# Nanobody variants against an Acidithiobacillus FeoA family protein

Target, a FeoA family protein from Acidithiobacillus: MNSSIISPPEPLFIGDLRPGDHARVLEITGGKIMQQRLGMLGIRRDTLVRVVHGPGKRGAVLQVGGARVALGWGVIQRVRVAIIPTESPHTGEKT

Starting nanobody: EVQLVESGGGLVRAGGSLRLSCAASLRSPSLIIQSIGWFRQDPGKEREFVAAIIWTHGRTSYPDSVKGRFTISKDNARNAVYLQMNNLKPEDTAVYYCAVYVYDRSRSLVSHYWGQGTQVTVSS

Folding the sequences together gives this model.
């Protein structure tokens, strides 16, 4: 079947998440300056993030590794993500 | 990598109801459903968005043409979604397609998969 006319809803952006969601960064669709600034904050392709506050008109606060990072409304609409489910059995973690 | 099985189509009189089902079979544990939706297409026309649900937190979306009449819901245990279609009109006649948006964790890729479609016919 030809699917080129209309696709399923686009992949999610940070702005589509809810508090507590874990997500993996797929793409930063903003320009090079945005990509560089987010990279300095530890946010790049394949980064795992968790939403701490928001998202909303004031942006969002993410947990990125051991740090919390505040992102503005314009940024959260330009970072594509895939949600990683947190509904898992108990798993031992080793570092 | 993903199989979609649609069911529930058929012939119904205007004002009637139908419930469509779509079950997703994921061939690998690395596949994570992001969203599932329904689209429809009349012969000779473009495919039209009908309903979608974000898998993890259940947020739904609908175009105005079906809002209030159609409801999408999910069953996490079966990786399935349902489209409850009420107060059906002749203009709802179409082939209805299920589509899934999937993230493959092992390859860091997203993909879309389409079902084969199920016919819905609404007679006057």
């Amino acid at each position: 079947m030809n699917s080129s006319i209309i696709s399923p809803p686009e992949p999610l952006f940070i702005g589509d998440l809810r508090p507590g969601d874990h997500a993996r960064v797929l793409e930063i669709t903003g320009g090079k300056i945005m990509q560089q600034r987010l990279g300095m904050l530890g946010i790049r392709r394949d980064t795992l993030v968790r939403v701490v506050h928001g998202p909303g008109k004031r942006g969002a606060v993410l947990q990125v590794g051991g740090a919390r990072v505040a992102l503005g409304w314009g940024v959260i609409q330009r970072v594509r993500v895939a949600i990683i489910p947190t509904e898992s059995p108990h798993t031992g973690e080793k570092t | 990598e993903v199989q979609l099985v649609e069911s529930g189509g058929g012939l119904v009189r205007a004002g009637g109801s139908l419930r469509l089902s779509c079950a997703a079979s994921l061939r690998s544990p690395s596949l994570i459903i992001q969203s599932i939706g329904w689209f429809r297409q009349d012969p000779g026309k473009e495919r039209e968005f009908v309903a979608a649900i974000i898998w993890t937190h259940g947020r739904t979306s609908y175009p105005d043409s079906v809002k209030g009449r159609f409801t999408i819901s999910k069953d996490n245990a079966r990786n399935a979604v349902y489209l409850q279609m009420n107060n059906l009109k002749p203009e709802d006649t179409a082939v209805y397609y299920c589509a899934v948006y999937v993230y493959d964790r092992s390859r860091s890729l997203v993909s879309h998969y389409w079902g084969q479609g199920t016919q819905v016919t609404v007679s006057s």

The site spans the target's proline-rich loop from Ser7 to Leu12, a polar stretch around Asp16 and Arg18, and a strand surface carrying Arg24, Leu26, Ala82 and Ile83 that leads into Ile84 and Pro85. At the start, the nanobody's framework and CDR3 cover the proline-rich loop, CDR2 meets the polar stretch, and all three CDRs touch the strand surface. Numbering is sequential along each chain and follows no antibody scheme.

All structures and binding outcomes here are computed, and none has been tested by experiment. Each variant is compared with the working design, the best one so far.

## 1. H112D

The CDR3 swap H112D is predicted to impair binding. His112 rests against target Pro8, whereas the aspartate variant has no reliably modelled pose. A small, charged carboxylate is probably a poor partner for the nonpolar proline ring.

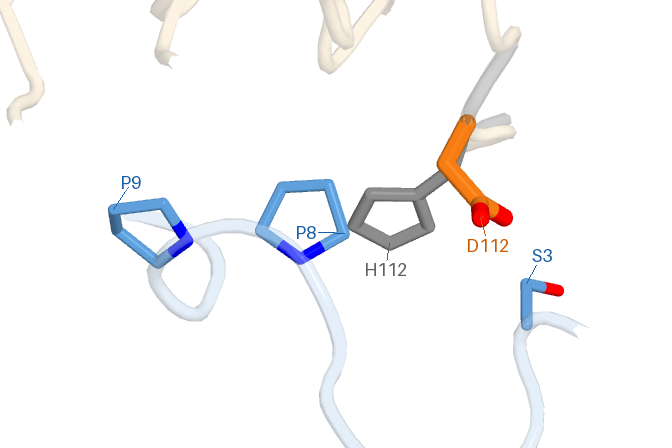
H112D overlaid on the earlier pose near target Pro8 and Pro9, with the old side chain gray, the new one orange and target residues blue. The close-ups each come from a single predicted structure, whose polar contacts are dashed; a bond that most other predictions lack is treated as absent in the text.

## 2. Q34D

With Q34D in CDR1, predicted affinity falls. Gln34 lies against target Ala82 and hydrogen-bonds to the backbone of Ile83, but the variant cannot be placed with confidence. Aspartate is shorter and has no side-chain hydrogen to donate, so it likely cannot keep that bond.

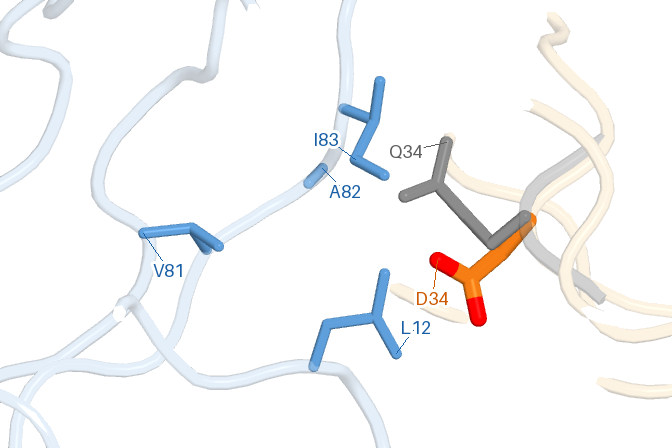
Q34D laid onto the earlier pose, beside target Leu12, Ala82 and Ile83.

## 3. I32M, Q34Y, T56W

Combining I32M and Q34Y in CDR1 with T56W in CDR2 is computed to be unfavorable. The original residues touch target Pro85, Ala82 and Ile83, respectively, and no dependable pose emerges once they are replaced. Larger side chains may crowd this surface, though no single swap can be blamed.

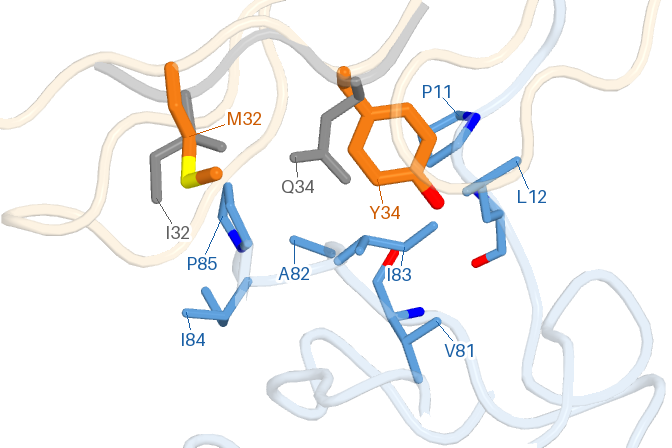
Q34Y and I32M superimposed on the earlier pose, along target Val81 to Pro85.

## 4. S35R

S35R in CDR1 is expected to enhance affinity. Ser35 only grazes target Pro9. Arginine packs against that proline, hydrogen-bonds to the backbone of Glu10 and forms a salt bridge with Asp16, so its reach and positive charge plausibly explain the gain.

Nearby, binder Ala99 replaces Ala52 against target Pro9, and binder Arg59 loses its own salt bridge to Asp16. S35R enters the working design.

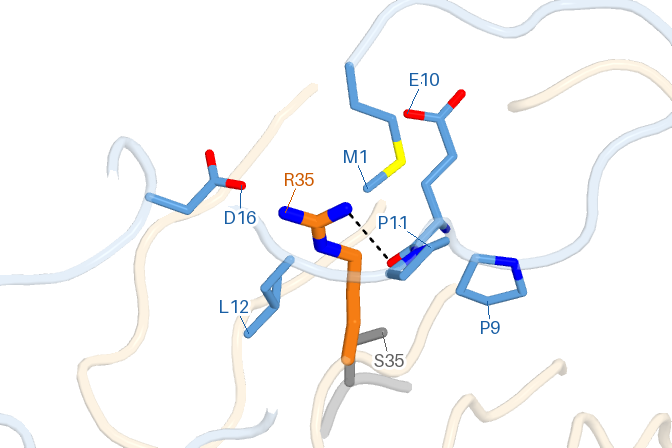
S35R among target Pro9, Glu10, Pro11, Leu12 and Asp16.

## 5. Q34E

Q34E sends predicted affinity sharply down. Binder Gln34 now touches target Leu12 as well as Ala82 and still bonds to the Ile83 backbone; the glutamate variant finds no convincing pose. Glutamate has nearly the same shape as glutamine, so length alone is unlikely to explain the trouble with acids here. Both replace a neutral hydrogen-bond donor with a negative charge beside nonpolar residues.

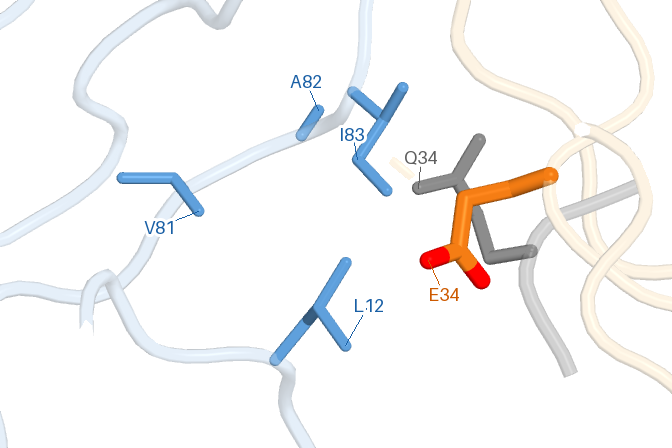
Q34E next to target Leu12, Val81, Ala82 and Ile83.

## 6. H57N

In CDR2, H57N is predicted to improve binding. His57 hydrogen-bonds to the backbone of target Asp16 and leans on Arg18. Asn57 keeps both contacts, adds a hydrogen bond to Asp21, and regains a bond from its own backbone to Arg18 that the starting design had. The compact amide appears to fit this polar stretch better than the ring does, and the swap is kept.

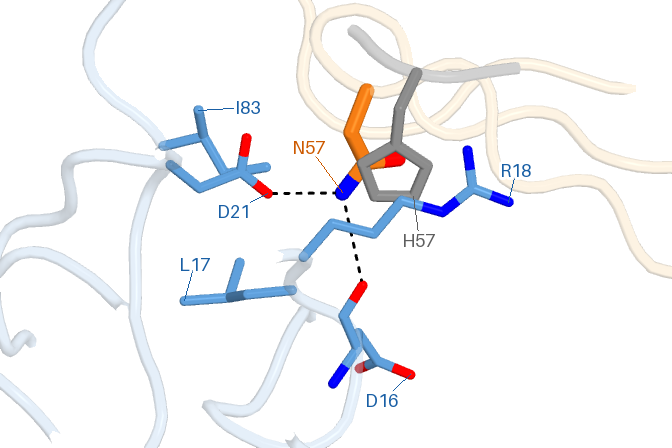
H57N facing target Asp16, Arg18 and Asp21.

## 7. N57E

N57E is expected to hurt binding badly. Asn57 links target Asp16, Arg18 and Asp21, while the glutamate variant's placement is uncertain. Although Arg18 might seem to invite an acid, glutamate cannot donate hydrogen bonds as the amide does, and the two aspartates probably repel it.

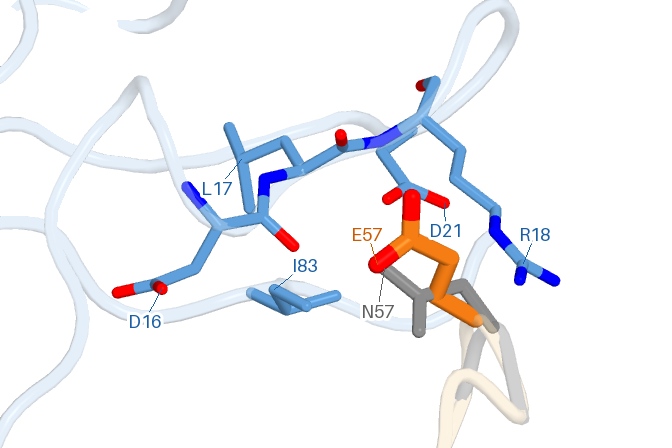
N57E overlaid on the earlier pose, with target Asp16, Arg18 and Asp21.

## 8. I32V, H112E

Together, I32V in CDR1 and H112E in CDR3 are computed to be strongly unfavorable. Val32 retains the contact with target Pro85, and Glu112 lies on Pro8, where His112 had come to merely brush Pro9. A like-charge approach between binder Arg105 and target Arg24 also disappears.

These contacts do not explain so large a loss. An acid beside the prolines may be costly, as with H112D, but the two swaps are not separated.

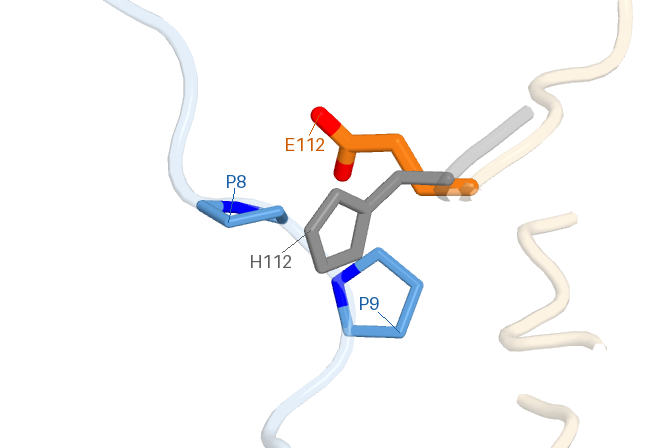
H112E beside target Pro8 and Pro9.

## 9. P29A, Y101L, L109S

With P29A in CDR1 and Y101L and L109S in CDR3, predicted affinity rises. Positions 29 and 109 make no lasting target contact before or after. Tyr101 lies against target Glu10 and Pro11 and hydrogen-bonds to Arg80, whereas leucine only skims the loop from Pro9 to Leu12.

Binder Arg105 no longer sits close to target Arg24, which may ease repulsion, but the contacts give no clear reason for the gain. All three swaps carry forward.

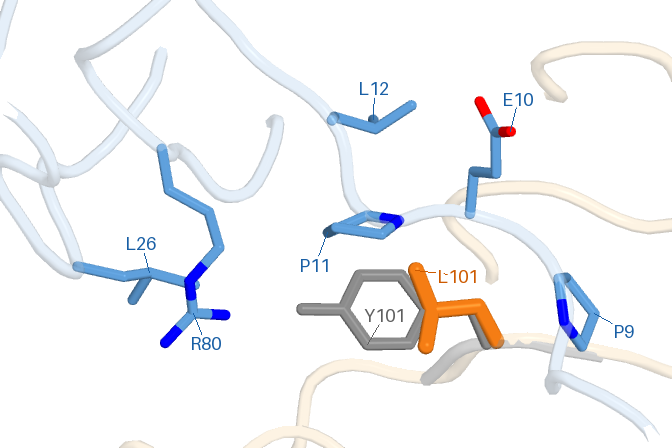
Y101L near target Glu10, Pro11 and Arg80.

## 10. R35V, R59L

Pairing R35V in CDR1 with R59L in CDR2 is expected to reduce affinity greatly. Arg35 touches target Pro9 and Leu12, bonds to the Glu10 and Pro11 backbone, and pairs with Asp16. Arg59 bonds to the backbone of target Gly15, despite lying near positively charged Arg18.

The variant yields no trustworthy pose. Neither hydrocarbon side chain can replace those polar contacts, a likely cause, though each swap's share is unknown.

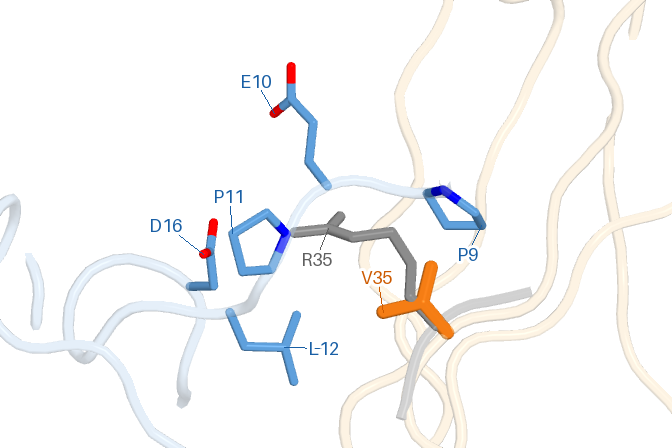
R35V laid onto the earlier pose, by target Pro9 to Leu12 and Asp16.

## 11. N57A

N57A is predicted to impair binding severely. Alanine still touches target Arg18, but the hydrogen bonds to Asp16, Arg18 and Asp21 are gone, as is binder Arg59's bond to the Gly15 backbone. This suggests that asparagine's advantage over histidine depends on its amide, and that a smaller side chain is not enough.

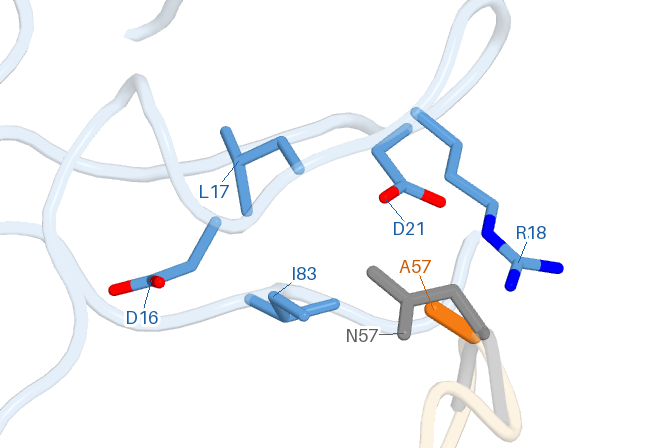
N57A with target Asp16, Arg18 and Asp21.

## 12. V100I, Y103N, R105N

The CDR3 swaps V100I, Y103N and R105N bring a steep fall in predicted affinity. Tyr103 hydrogen-bonds to target Arg24 and spreads across Leu26, Ala82 and Ile84, while asparagine keeps only Ala82. Positions 100 and 105 touch the target lightly either way, and binder Ser108 gains a hydrogen bond to Arg24. The missing aromatic ring is the leading suspect, though this variant alone cannot establish that.

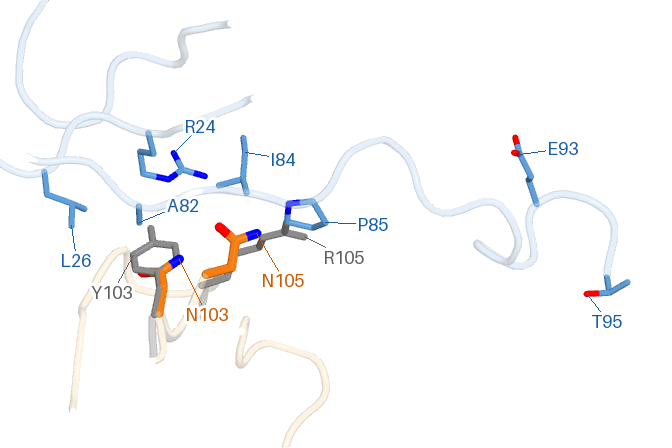
Y103N and R105N over target Arg24, Leu26, Ala82 and Ile84.

## 13. R105M

R105M leaves predicted affinity about the same. Binder Arg105 makes only glancing contact with target Ile84 and Pro85, and methionine just brushes Ile84. Framework Glu46 picks up a contact with target Ile5, without evident benefit. The working design keeps arginine.

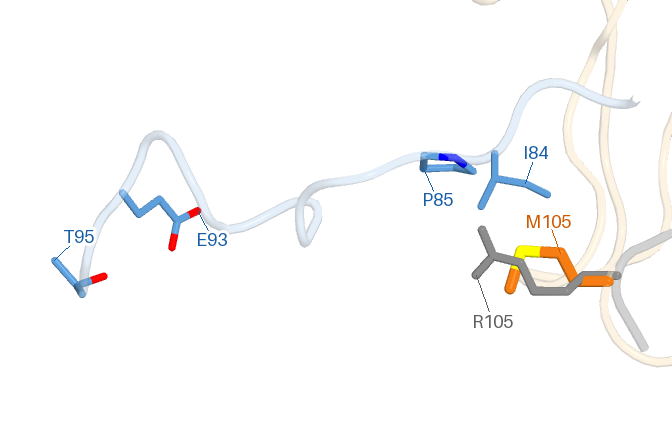
R105M near target Ile84 and Pro85.

## 14. R105H

At the same position, R105H is computed to be roughly neutral. Histidine grazes target Arg24 and Ile84 instead of Ile84 and Pro85. Three quite different side chains fare alike, suggesting that this CDR3 position contributes little to the interface. The swap is not adopted.

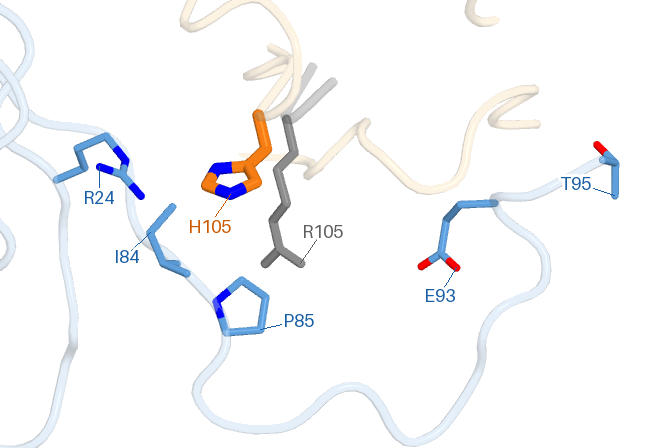
R105H beside target Arg24, Ile84 and Pro85.

## 15. Y103N

On its own, Y103N is expected to reduce affinity sharply. Asn103 again holds only target Ala82, losing Leu26, Ile84 and the hydrogen bond to Arg24. This swap could therefore account for variant 12's result by itself. A small amide seems too short and polar to cover this largely hydrophobic patch.

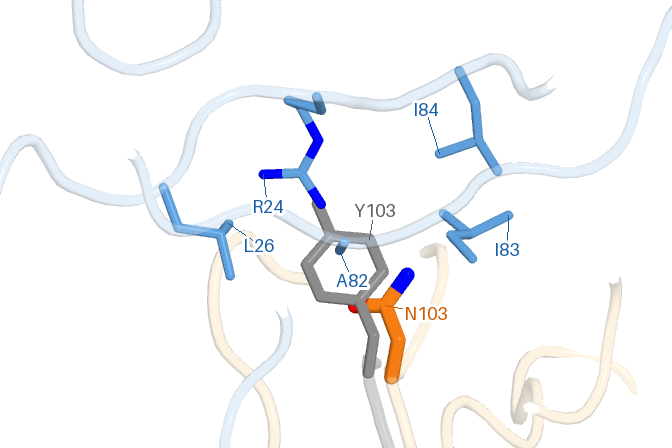
Y103N against target Arg24, Leu26, Ala82 and Ile84.

## 16. T56A, H112S

T56A in CDR2 together with H112S in CDR3 is expected to help binding. Ala56 preserves threonine's contact with target Ile83, while Ser112 only skims Pro8 and Pro9 where histidine rested on Pro8.

No added contact explains the gain. Alanine removes a hydroxyl near a nonpolar side chain, and serine may leave the prolines more room, but neither swap is tested alone. Both join the working design.

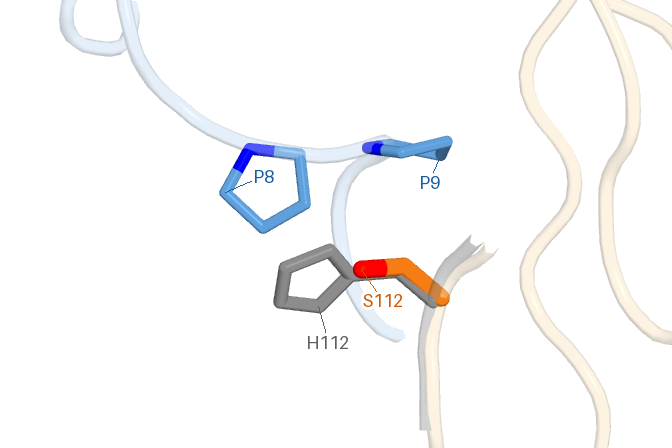
H112S next to target Pro8 and Pro9.

## 17. L101F, Y103M, S112I

The CDR3 combination L101F, Y103M and S112I is computed to be highly unfavorable. Phe101 contacts target Pro9 rather than Pro11, and position 112 stays in light contact with Pro8. Met103 holds target Ala82 and Ile84 but loses Leu26 and the bond to Arg24.

Hydrogen bonds to the target backbone also vanish, from binder Arg35 to Pro11 and from Arg59 to Asp16 and Leu17. Losing the tyrosine probably contributes, although the other swaps may too.

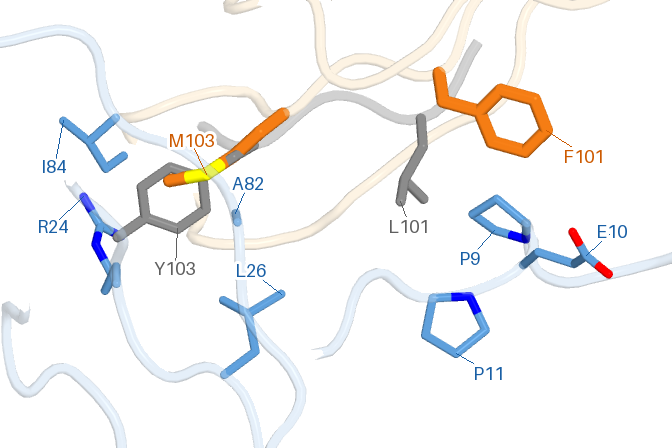
Y103M and L101F with target Pro9, Pro11, Arg24, Leu26, Ala82 and Ile84.

## The final design

Variant 16 is the best overall, carrying P29A, S35R, T56A, H57N, Y101L, L109S and H112S. It is predicted to bind far better than the starting nanobody, and its interface is modelled with confidence.

Final sequence: EVQLVESGGGLVRAGGSLRLSCAASLRSASLIIQRIGWFRQDPGKEREFVAAIIWANGRTSYPDSVKGRFTISKDNARNAVYLQMNNLKPEDTAVYYCAVLVYDRSRSSVSSYWGQGTQVTVSS

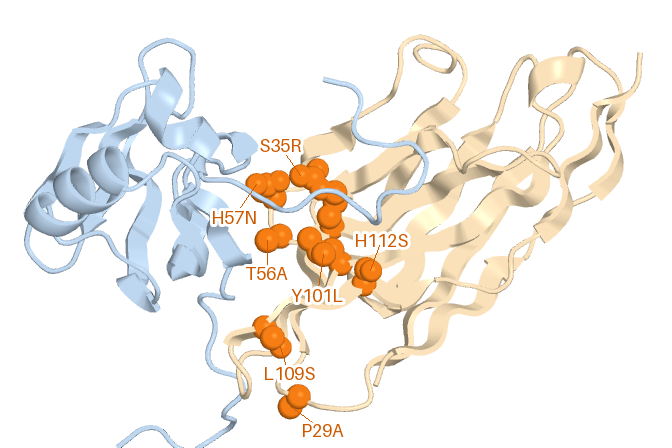
The whole final complex, with the target pale blue, the binder pale orange and side chains that differ from the start as orange spheres.

## What this target wants from a binder

The predictions favor hydrogen-bond donors around target Asp16 and the exposed backbone nearby. At binder position 35, arginine reaches both the proline-rich loop's backbone and the Asp16 carboxylate. At 57, asparagine ties together target Asp16, Arg18 and Asp21. Binder Arg59 adds bonds to the backbone from Gly15 to Leu17, though it is never varied alone.

On the strand surface, the models prefer neutral Gln34, bonded to the target's Ile83 backbone, and Tyr103, which covers Leu26, Ala82 and Ile84 while bonding to Arg24. Binder Phe39, Ala99, Leu101 and Trp114 supply nonpolar cover for the target's prolines. Small, uncharged residues at binder positions 56 and 112 are favored as a pair, and position 105 tolerates varied side chains.

The predictions argue against acids at binder positions 34, 57 and 112, against shrinking Tyr103 or removing the Asn57 amide, and against replacing both Arg35 and Arg59 with hydrophobic residues. Enlarging positions 32, 34 and 56 together is also expected to hurt.